Q: The target is a bacterial N-acetyltransferase domain-containing protein: MLQMLELRTVGAPLAGPLGEFFERLRAAGDERQFHPHPLDRAEADRRTRYDGRDLYYVLMDEARVIGYGMLRGWDEGYDIPSLGIAVHPDERGKGLSRLIMLFLHAAAKRRGAGTVRLTVNADNATALRLYREIGYTLRDMGGGRLEGIIRL

The starting minibinder is: MTLRLKKPSRDDIKEVEIDLKGEAEDDGEALSFRSTLTFIYKDGSTEEKDGYLVFKDNKLYLVP

Co-folded model of the target and the binder:
């Protein structure tokens, strides 16, 4: 049995590594494709103190955050959570987005969700390919955005 | 569905390719994906095994 990585709920000890991850995403210009909230250290602090119904996870390689995943909407009373993911720019092309998404689908199912949704820019060809391969049905929302839906 | 992971701790493994063969099996403690594991060694050789990708206790394991 080989332990490879750690996938953890976001919590207080992780504020530093999560802040570094957010700043790295911002420096790479990734907020155009990933903007659930600000990408700065203040937000990392807020995320590590989050205590609501939504789910936030980090994928760790030792002490370094290399991926970030979320299921949101339960705080607002929605039954269908919205999935968000981001992978560290230096760790892309390794299937980590797929790994995080598969975990999040299982986490949603444990919460009793039968459906997961996401949104994505229509010009994000890499993400669209991934979502279709996983089994999302994509629909035009207008304004250059698509909505993806998958039944679990 | 192919996933490639670097081994975090060093030995002669360069990376592992993981071909997930089905849907997750959830036993309430762990999530398990039946998989074909391809170990790619630093000397360029490879080894293929049937096994599992397992999430348990916040950790990701490969189980050959």
């Amino acid at each position: 049995m080989l332990q490879m990585l750690e996938l953890r709920t976001v919590g207080a000890p992780l504020a530093g590594p999560l802040g570094e991850f957010f700043e790295r995403l911002r420096a790479a210009g990734d907020e155009r494709q990933f903007h659930p909230h600000p990408l700065d250290r203040a937000e990392a602090d807020r995320r590590t103190r989050y205590d609501g119904r939504d789910l936030y996870y980090v994928l760790m390689d030792e002490a370094r955050v290399i991926g970030y995943g979320m299921l949101r909407g339960w705080d607002e009373g929605y039954d269908i959570p919205s999935l968000g993911i981001a992978v560290h720019p230096d760790e892309r092309g390794k299937g980590l987005s797929r790994l995080i998404m598969l975990f999040l689908h299982a986490a949603a199912k444990r919460r009793g969700a039968g459906t997961v949704r996401l949104t994505v820019n229509a010009d994000n060809a890499t993400a669209l390919r991934l979502y279709r391969e996983i089994g999302y049905t994509l629909r035009d929302m207008g304004g250059g955005r698509l909505e993806g839906i998958i039944r679990l | 569905m192919t996933l490639r992971l670097k081994k975090p701790s060093r030995d002669d493994i360069k990376e592992v390719e993981i071909d997930l063969k089905g849907e997750a099996e959830d036993d309430g403690e762990a999530l398990s994906f039946r998989s074909t594991l391809t170990f790619i060694y630093k000397d360029g050789s490879t080894e293929e095994k049937d096994g599992y990708l397992v999430f348990k206790d916040n950790k990701l394991y490969l189980v050959p």

A: Every structure and outcome here is a computed prediction about the interface, not a measurement.

Q: The first swap is N58G. Binder Asn58 makes a backbone hydrogen bond with target Leu7 and rests against Arg8. What happens?

A: Predicted affinity decreases sharply, and the mutant cannot be placed reliably on the target. Glycine may leave this loop too flexible to hold its backbone pairing.

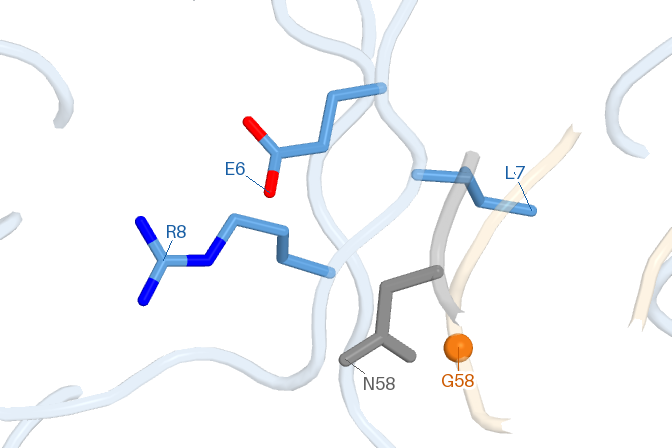
N58G, overlaid on the earlier pose, near target Glu6, Leu7 and Arg8, with the old side chain gray, the new one orange and target residues blue. Throughout, dashed lines are the polar contacts of just the one model drawn; only those that persist from model to model count as bonds in the text.

Q: What about P8K/Y61L? Binder Pro8 grazes target Glu62, and Tyr61 lies against target Met1 and Gln3.

A: Predicted binding is much stronger, making this the parent sequence. Leu61 keeps both contacts, while Lys8 brushes target Asp61 and Glu62. Positive charge near these acids plausibly helps, but neither swap is tested alone.

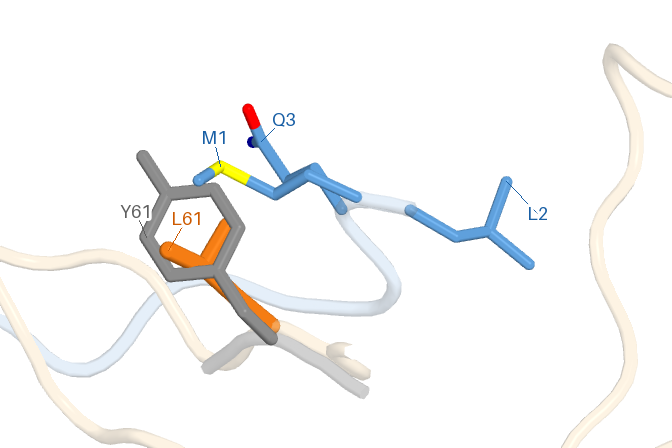
Y61L beside target Met1, Leu2 and Gln3.

Q: K8A/E29D changes that lysine along with binder Glu29, which just reaches target Arg110. How does it fare?

A: Predicted affinity decreases. Ala8 contacts target Met4, and Asp29 still grazes Arg110. Losing the positive charge may contribute, though the shorter acid could too.

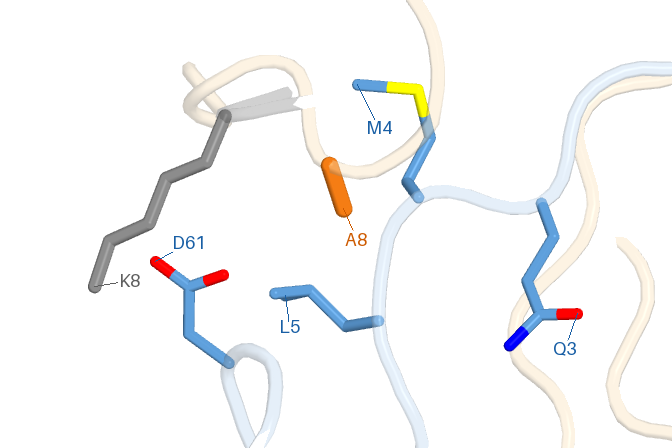
K8A, with the old binder overlaid on the new pose, near target Gln3, Met4, Leu5 and Asp61.

Q: And R4Y/N58Q? Binder Arg4 pairs backbones with target Lys94, while Asn58 meets target Leu7 and Arg8.

A: This mutant has weaker predicted binding. Gln58 preserves its contacts, but Tyr4 leans on Lys94 without the hydrogen bond, a possible source of the loss.

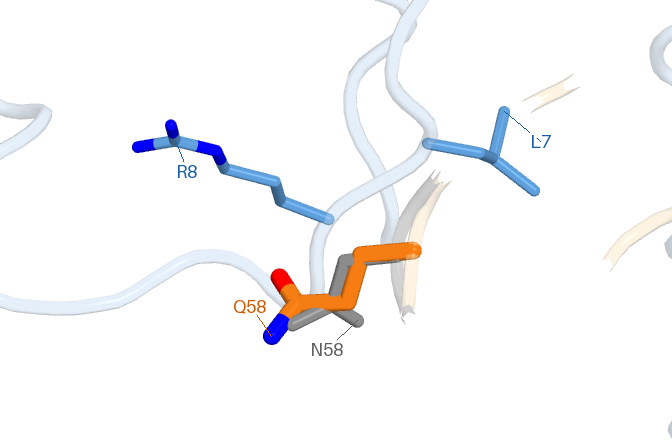
N58Q beside target Leu7 and Arg8.

Q: Next is K7P/S9N/G22P. Binder Lys7 touches target Leu2, Gln3 and Met4, hydrogen bonding to the Gln3 backbone. Ser9 and Gly22 have no lasting contacts.

A: Predicted affinity increases, and this becomes the parent sequence. Pro7 sits against Leu2 and Met4, Pro22 reaches target Leu102, and Asn9 stays unengaged. Binder Lys8 now pairs backbones with Gln3 and forms salt bridges with target Asp61 and Glu62. The prolines may stiffen their loops in useful shapes.

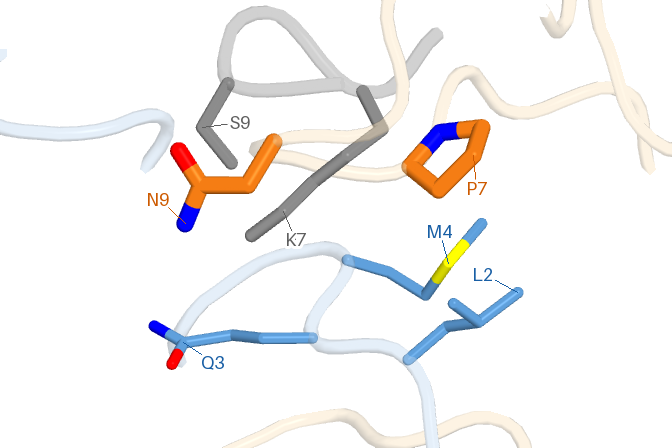
K7P/S9N near target Leu2, Gln3 and Met4.

Q: What does L3H/P7Y/K8L do? Binder Leu3 covers target Gly95 and Leu99, and Pro7 and Lys8 hold the contacts just described.

A: Predicted binding is weaker. Tyr7 touches target Leu2, Gln3 and Met4, but His3 and Leu8 disengage, and binder Arg4 loses its hydrogen bonds. Giving up both hydrophobic contact and charge pairing probably costs more than tyrosine offers.

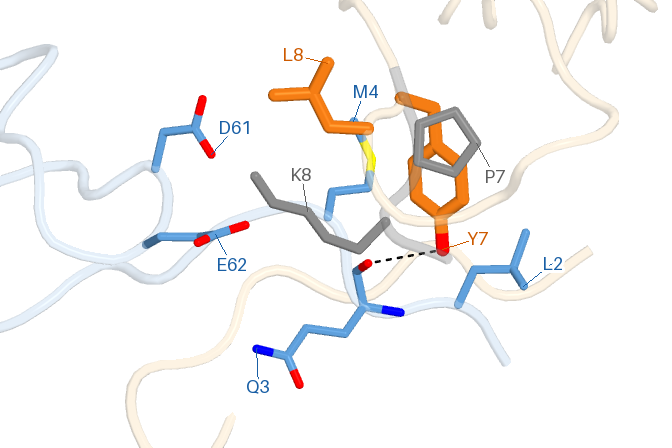
P7Y/K8L near target Leu2, Gln3, Met4, Asp61 and Glu62.

Q: In D26S/F33Y, binder Asp26 starts with a salt bridge to target Arg110, and Phe33 sits on target Leu102. What follows?

A: There is a large decrease in predicted affinity. Tyr33 still meets Leu102, but Ser26 makes no stable contact, and binder Leu31 leaves target Phe103 and Arg110. The missing salt bridge may loosen this whole region.

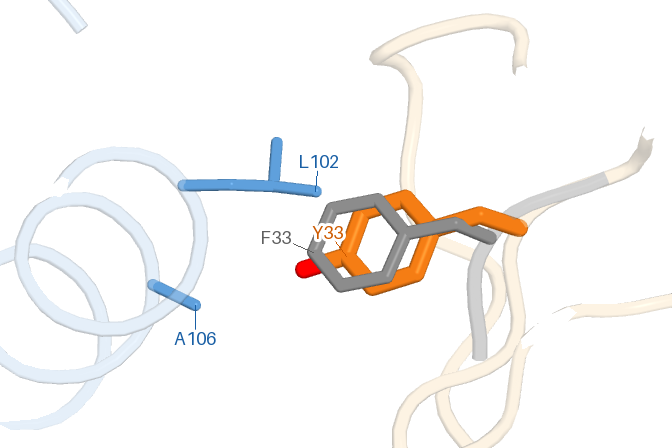
F33Y beside target Leu102 and Ala106.

Q: How about A30G/L53F? Binder Ala30 and Leu53 only skim target Arg110 and Leu99, respectively.

A: Predicted binding is far weaker. Gly30 still skims Arg110 and Phe53 presses on Leu99, while binder Asp26 and Leu31 stop packing against Arg110. A bulky ring or a looser loop could be displacing them.

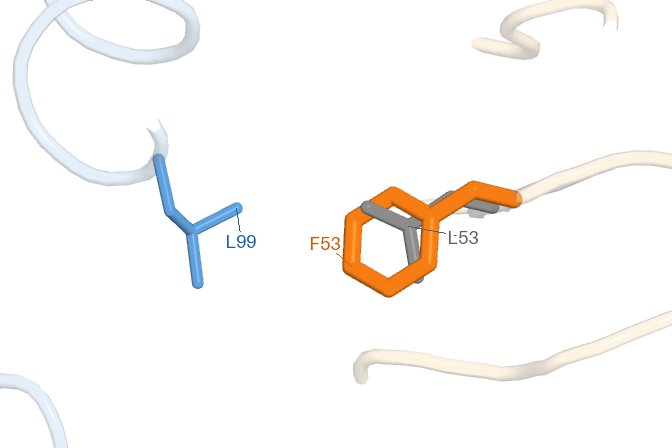
L53F beside target Leu99.

Q: Now L3I/R4G/F55M. Binder Leu3 contacts target Gly95 and Leu99, Arg4 hydrogen bonds to the backbones of target Gly93 and Lys94, and Phe55 touches target Leu7, Leu99 and Phe103.

A: Predicted affinity decreases steeply, with no dependable binding pose. Three interface residues change together, so the cause remains unresolved.

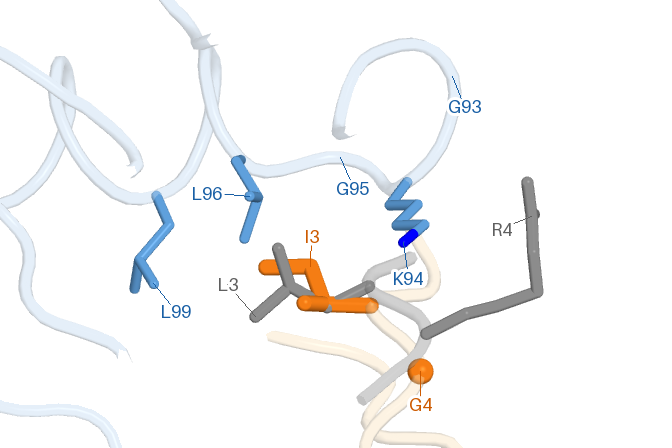
L3I/R4G near target Gly93, Lys94, Gly95, Leu96 and Leu99.

Q: What of F33Y/F55I, changing the binder's ring on target Leu102 and its ring among target Leu7, Leu99 and Phe103?

A: The prediction is for weaker binding. Tyr33 retains Leu102, whereas Ile55 reaches only Phe103. Isoleucine seems too short to span this hydrophobic patch, although tyrosine's hydroxyl may also matter.

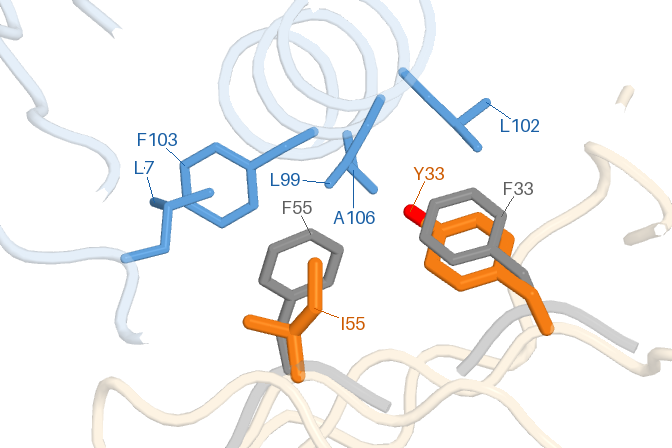
F33Y/F55I near target Leu7, Leu99, Leu102, Phe103 and Ala106.

Q: D26Q changes only the binder's salt-bridge partner for target Arg110. What is the result?

A: Predicted affinity decreases greatly. Gln26 hardly reaches Arg110, and binder Leu31 loses touch with it too. This single swap suggests that a neutral polar group cannot stand in for the negative charge.

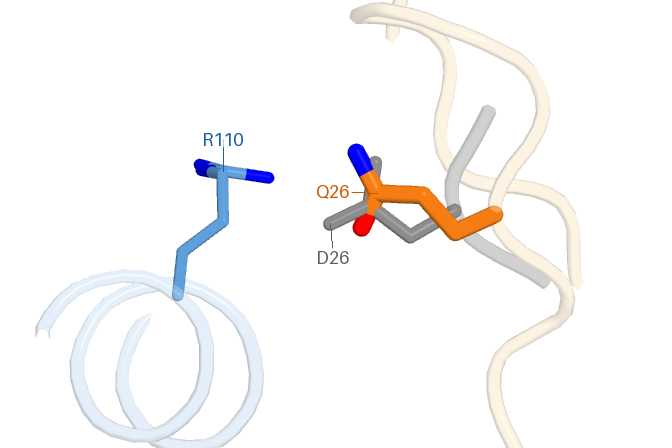
D26Q beside target Arg110.

Q: And L3M/D26G, where binder Leu3 lies on target Gly95 and Leu99, and Asp26 pairs with target Arg110?

A: Much weaker binding is predicted. Met3 maintains both contacts, but Gly26 has none that persist, and binder Lys59 loses a salt bridge to target Glu6. The result fits the other mutants lacking Asp26.

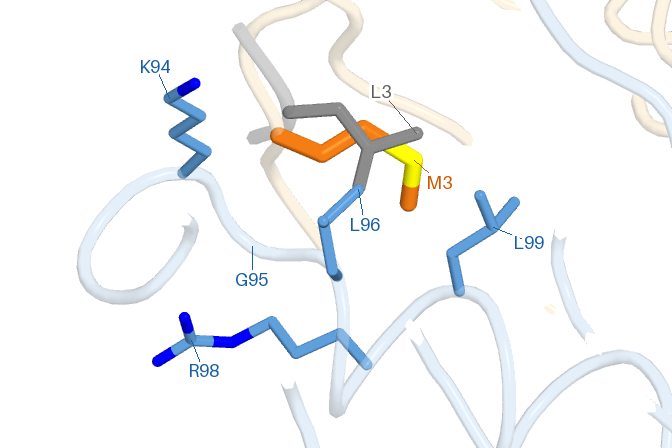
L3M near target Lys94, Gly95, Leu96, Arg98 and Leu99.

Q: F39M replaces a binder ring that rests on target Leu2. What changes?

A: Predicted affinity is essentially unchanged, so the parent sequence stays. Met39 lets go of Leu2, while binder Asn9 gains hydrogen bonds to the backbones of target Met1 and Gln3, perhaps compensating.

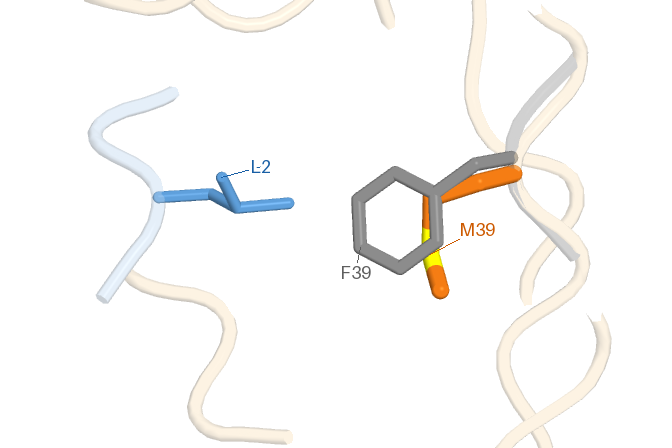
F39M beside target Leu2.

Q: What about L20M? Binder Leu20 makes only glancing contact with target Leu102.

A: Predicted binding is stronger, and the mutant becomes the parent sequence. Met20 settles against target Leu99 and Leu102, and its backbone hydrogen bonds to target Arg98. The longer, unbranched side chain probably reaches this helix more easily.

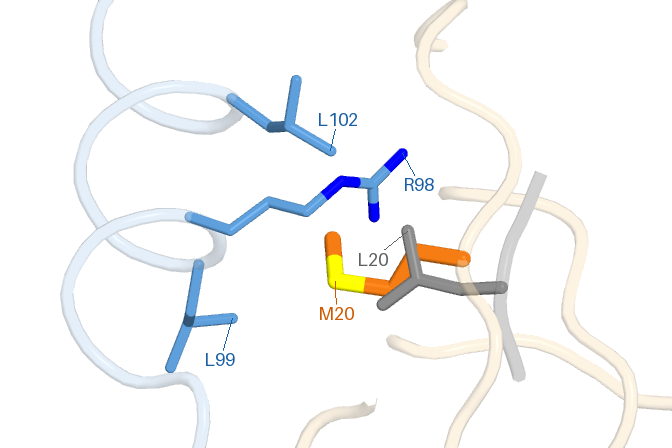
L20M near target Arg98, Leu99 and Leu102.

Q: P22G restores the binder's original glycine where proline touches target Leu102. How does that go?

A: Predicted affinity decreases. Gly22 leaves Leu102, and binder Met20 loses its hydrogen bond to target Arg98. Proline likely supplies both a hydrophobic contact and the rigidity that positions Met20.

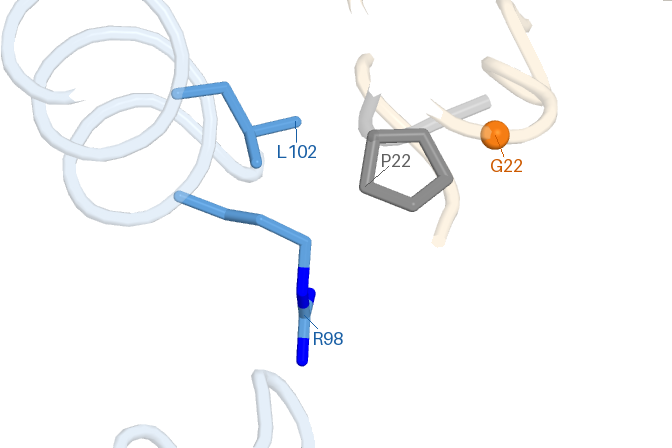
P22G near target Arg98 and Leu102.

Q: And K8H/L61H? Binder Lys8 contacts target Gln3 and Met4 and bridges to Asp61 and Glu62, while binder Leu61 lies against target Met1 and Gln3.

A: Binding is predicted to be weaker. His61 keeps its contacts, and His8 touches Met4 and hydrogen bonds to Asp61. Both salt bridges vanish, as does the backbone pairing of binder Leu60 with target Met4. Histidine, shorter and mostly neutral, probably substitutes poorly for lysine.

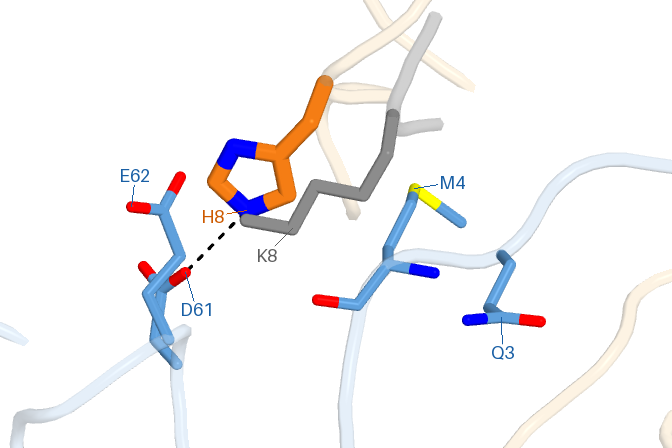
K8H near target Gln3, Met4, Asp61 and Glu62.

Q: Which design is best overall?

A: The one carrying K7P/P8K/S9N/L20M/G22P/Y61L, with a confidently modelled interface and much stronger predicted binding than the start: MTLRLKPKNRDDIKEVEIDMKPEAEDDGEALSFRSTLTFIYKDGSTEEKDGYLVFKDNKLLLVP

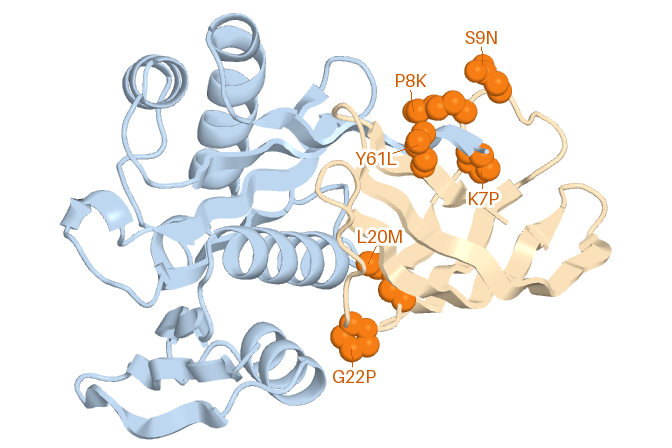
The final complex, with the target pale blue, the binder pale orange and side chains differing from the start as orange spheres.

Q: What does this target want from a binder?

A: The predictions favor backbone pairing along the target's first strand, from Leu2 to Leu7, through binder Lys8, Asn58, Leu60 and Leu62, with Arg4 pairing at target Lys94. They favor hydrophobic cover for the target helix bearing Leu99, Leu102 and Phe103, supplied by binder Leu3, Met20, Pro22, Leu31, Phe33 and Phe55. Charges should be complementary: binder Asp26 for target Arg110, and binder Lys8 for target Asp61 and Glu62.

Single swaps argue for methionine at binder position 20, against glycine at 22 or 58, and against neutralizing 26, while 39 tolerates methionine. Combined swaps suggest, less firmly, keeping proline at 7, lysine at 8, leucine at 61 and a ring at 55, and avoiding a polar residue at 3 or extra bulk at 53.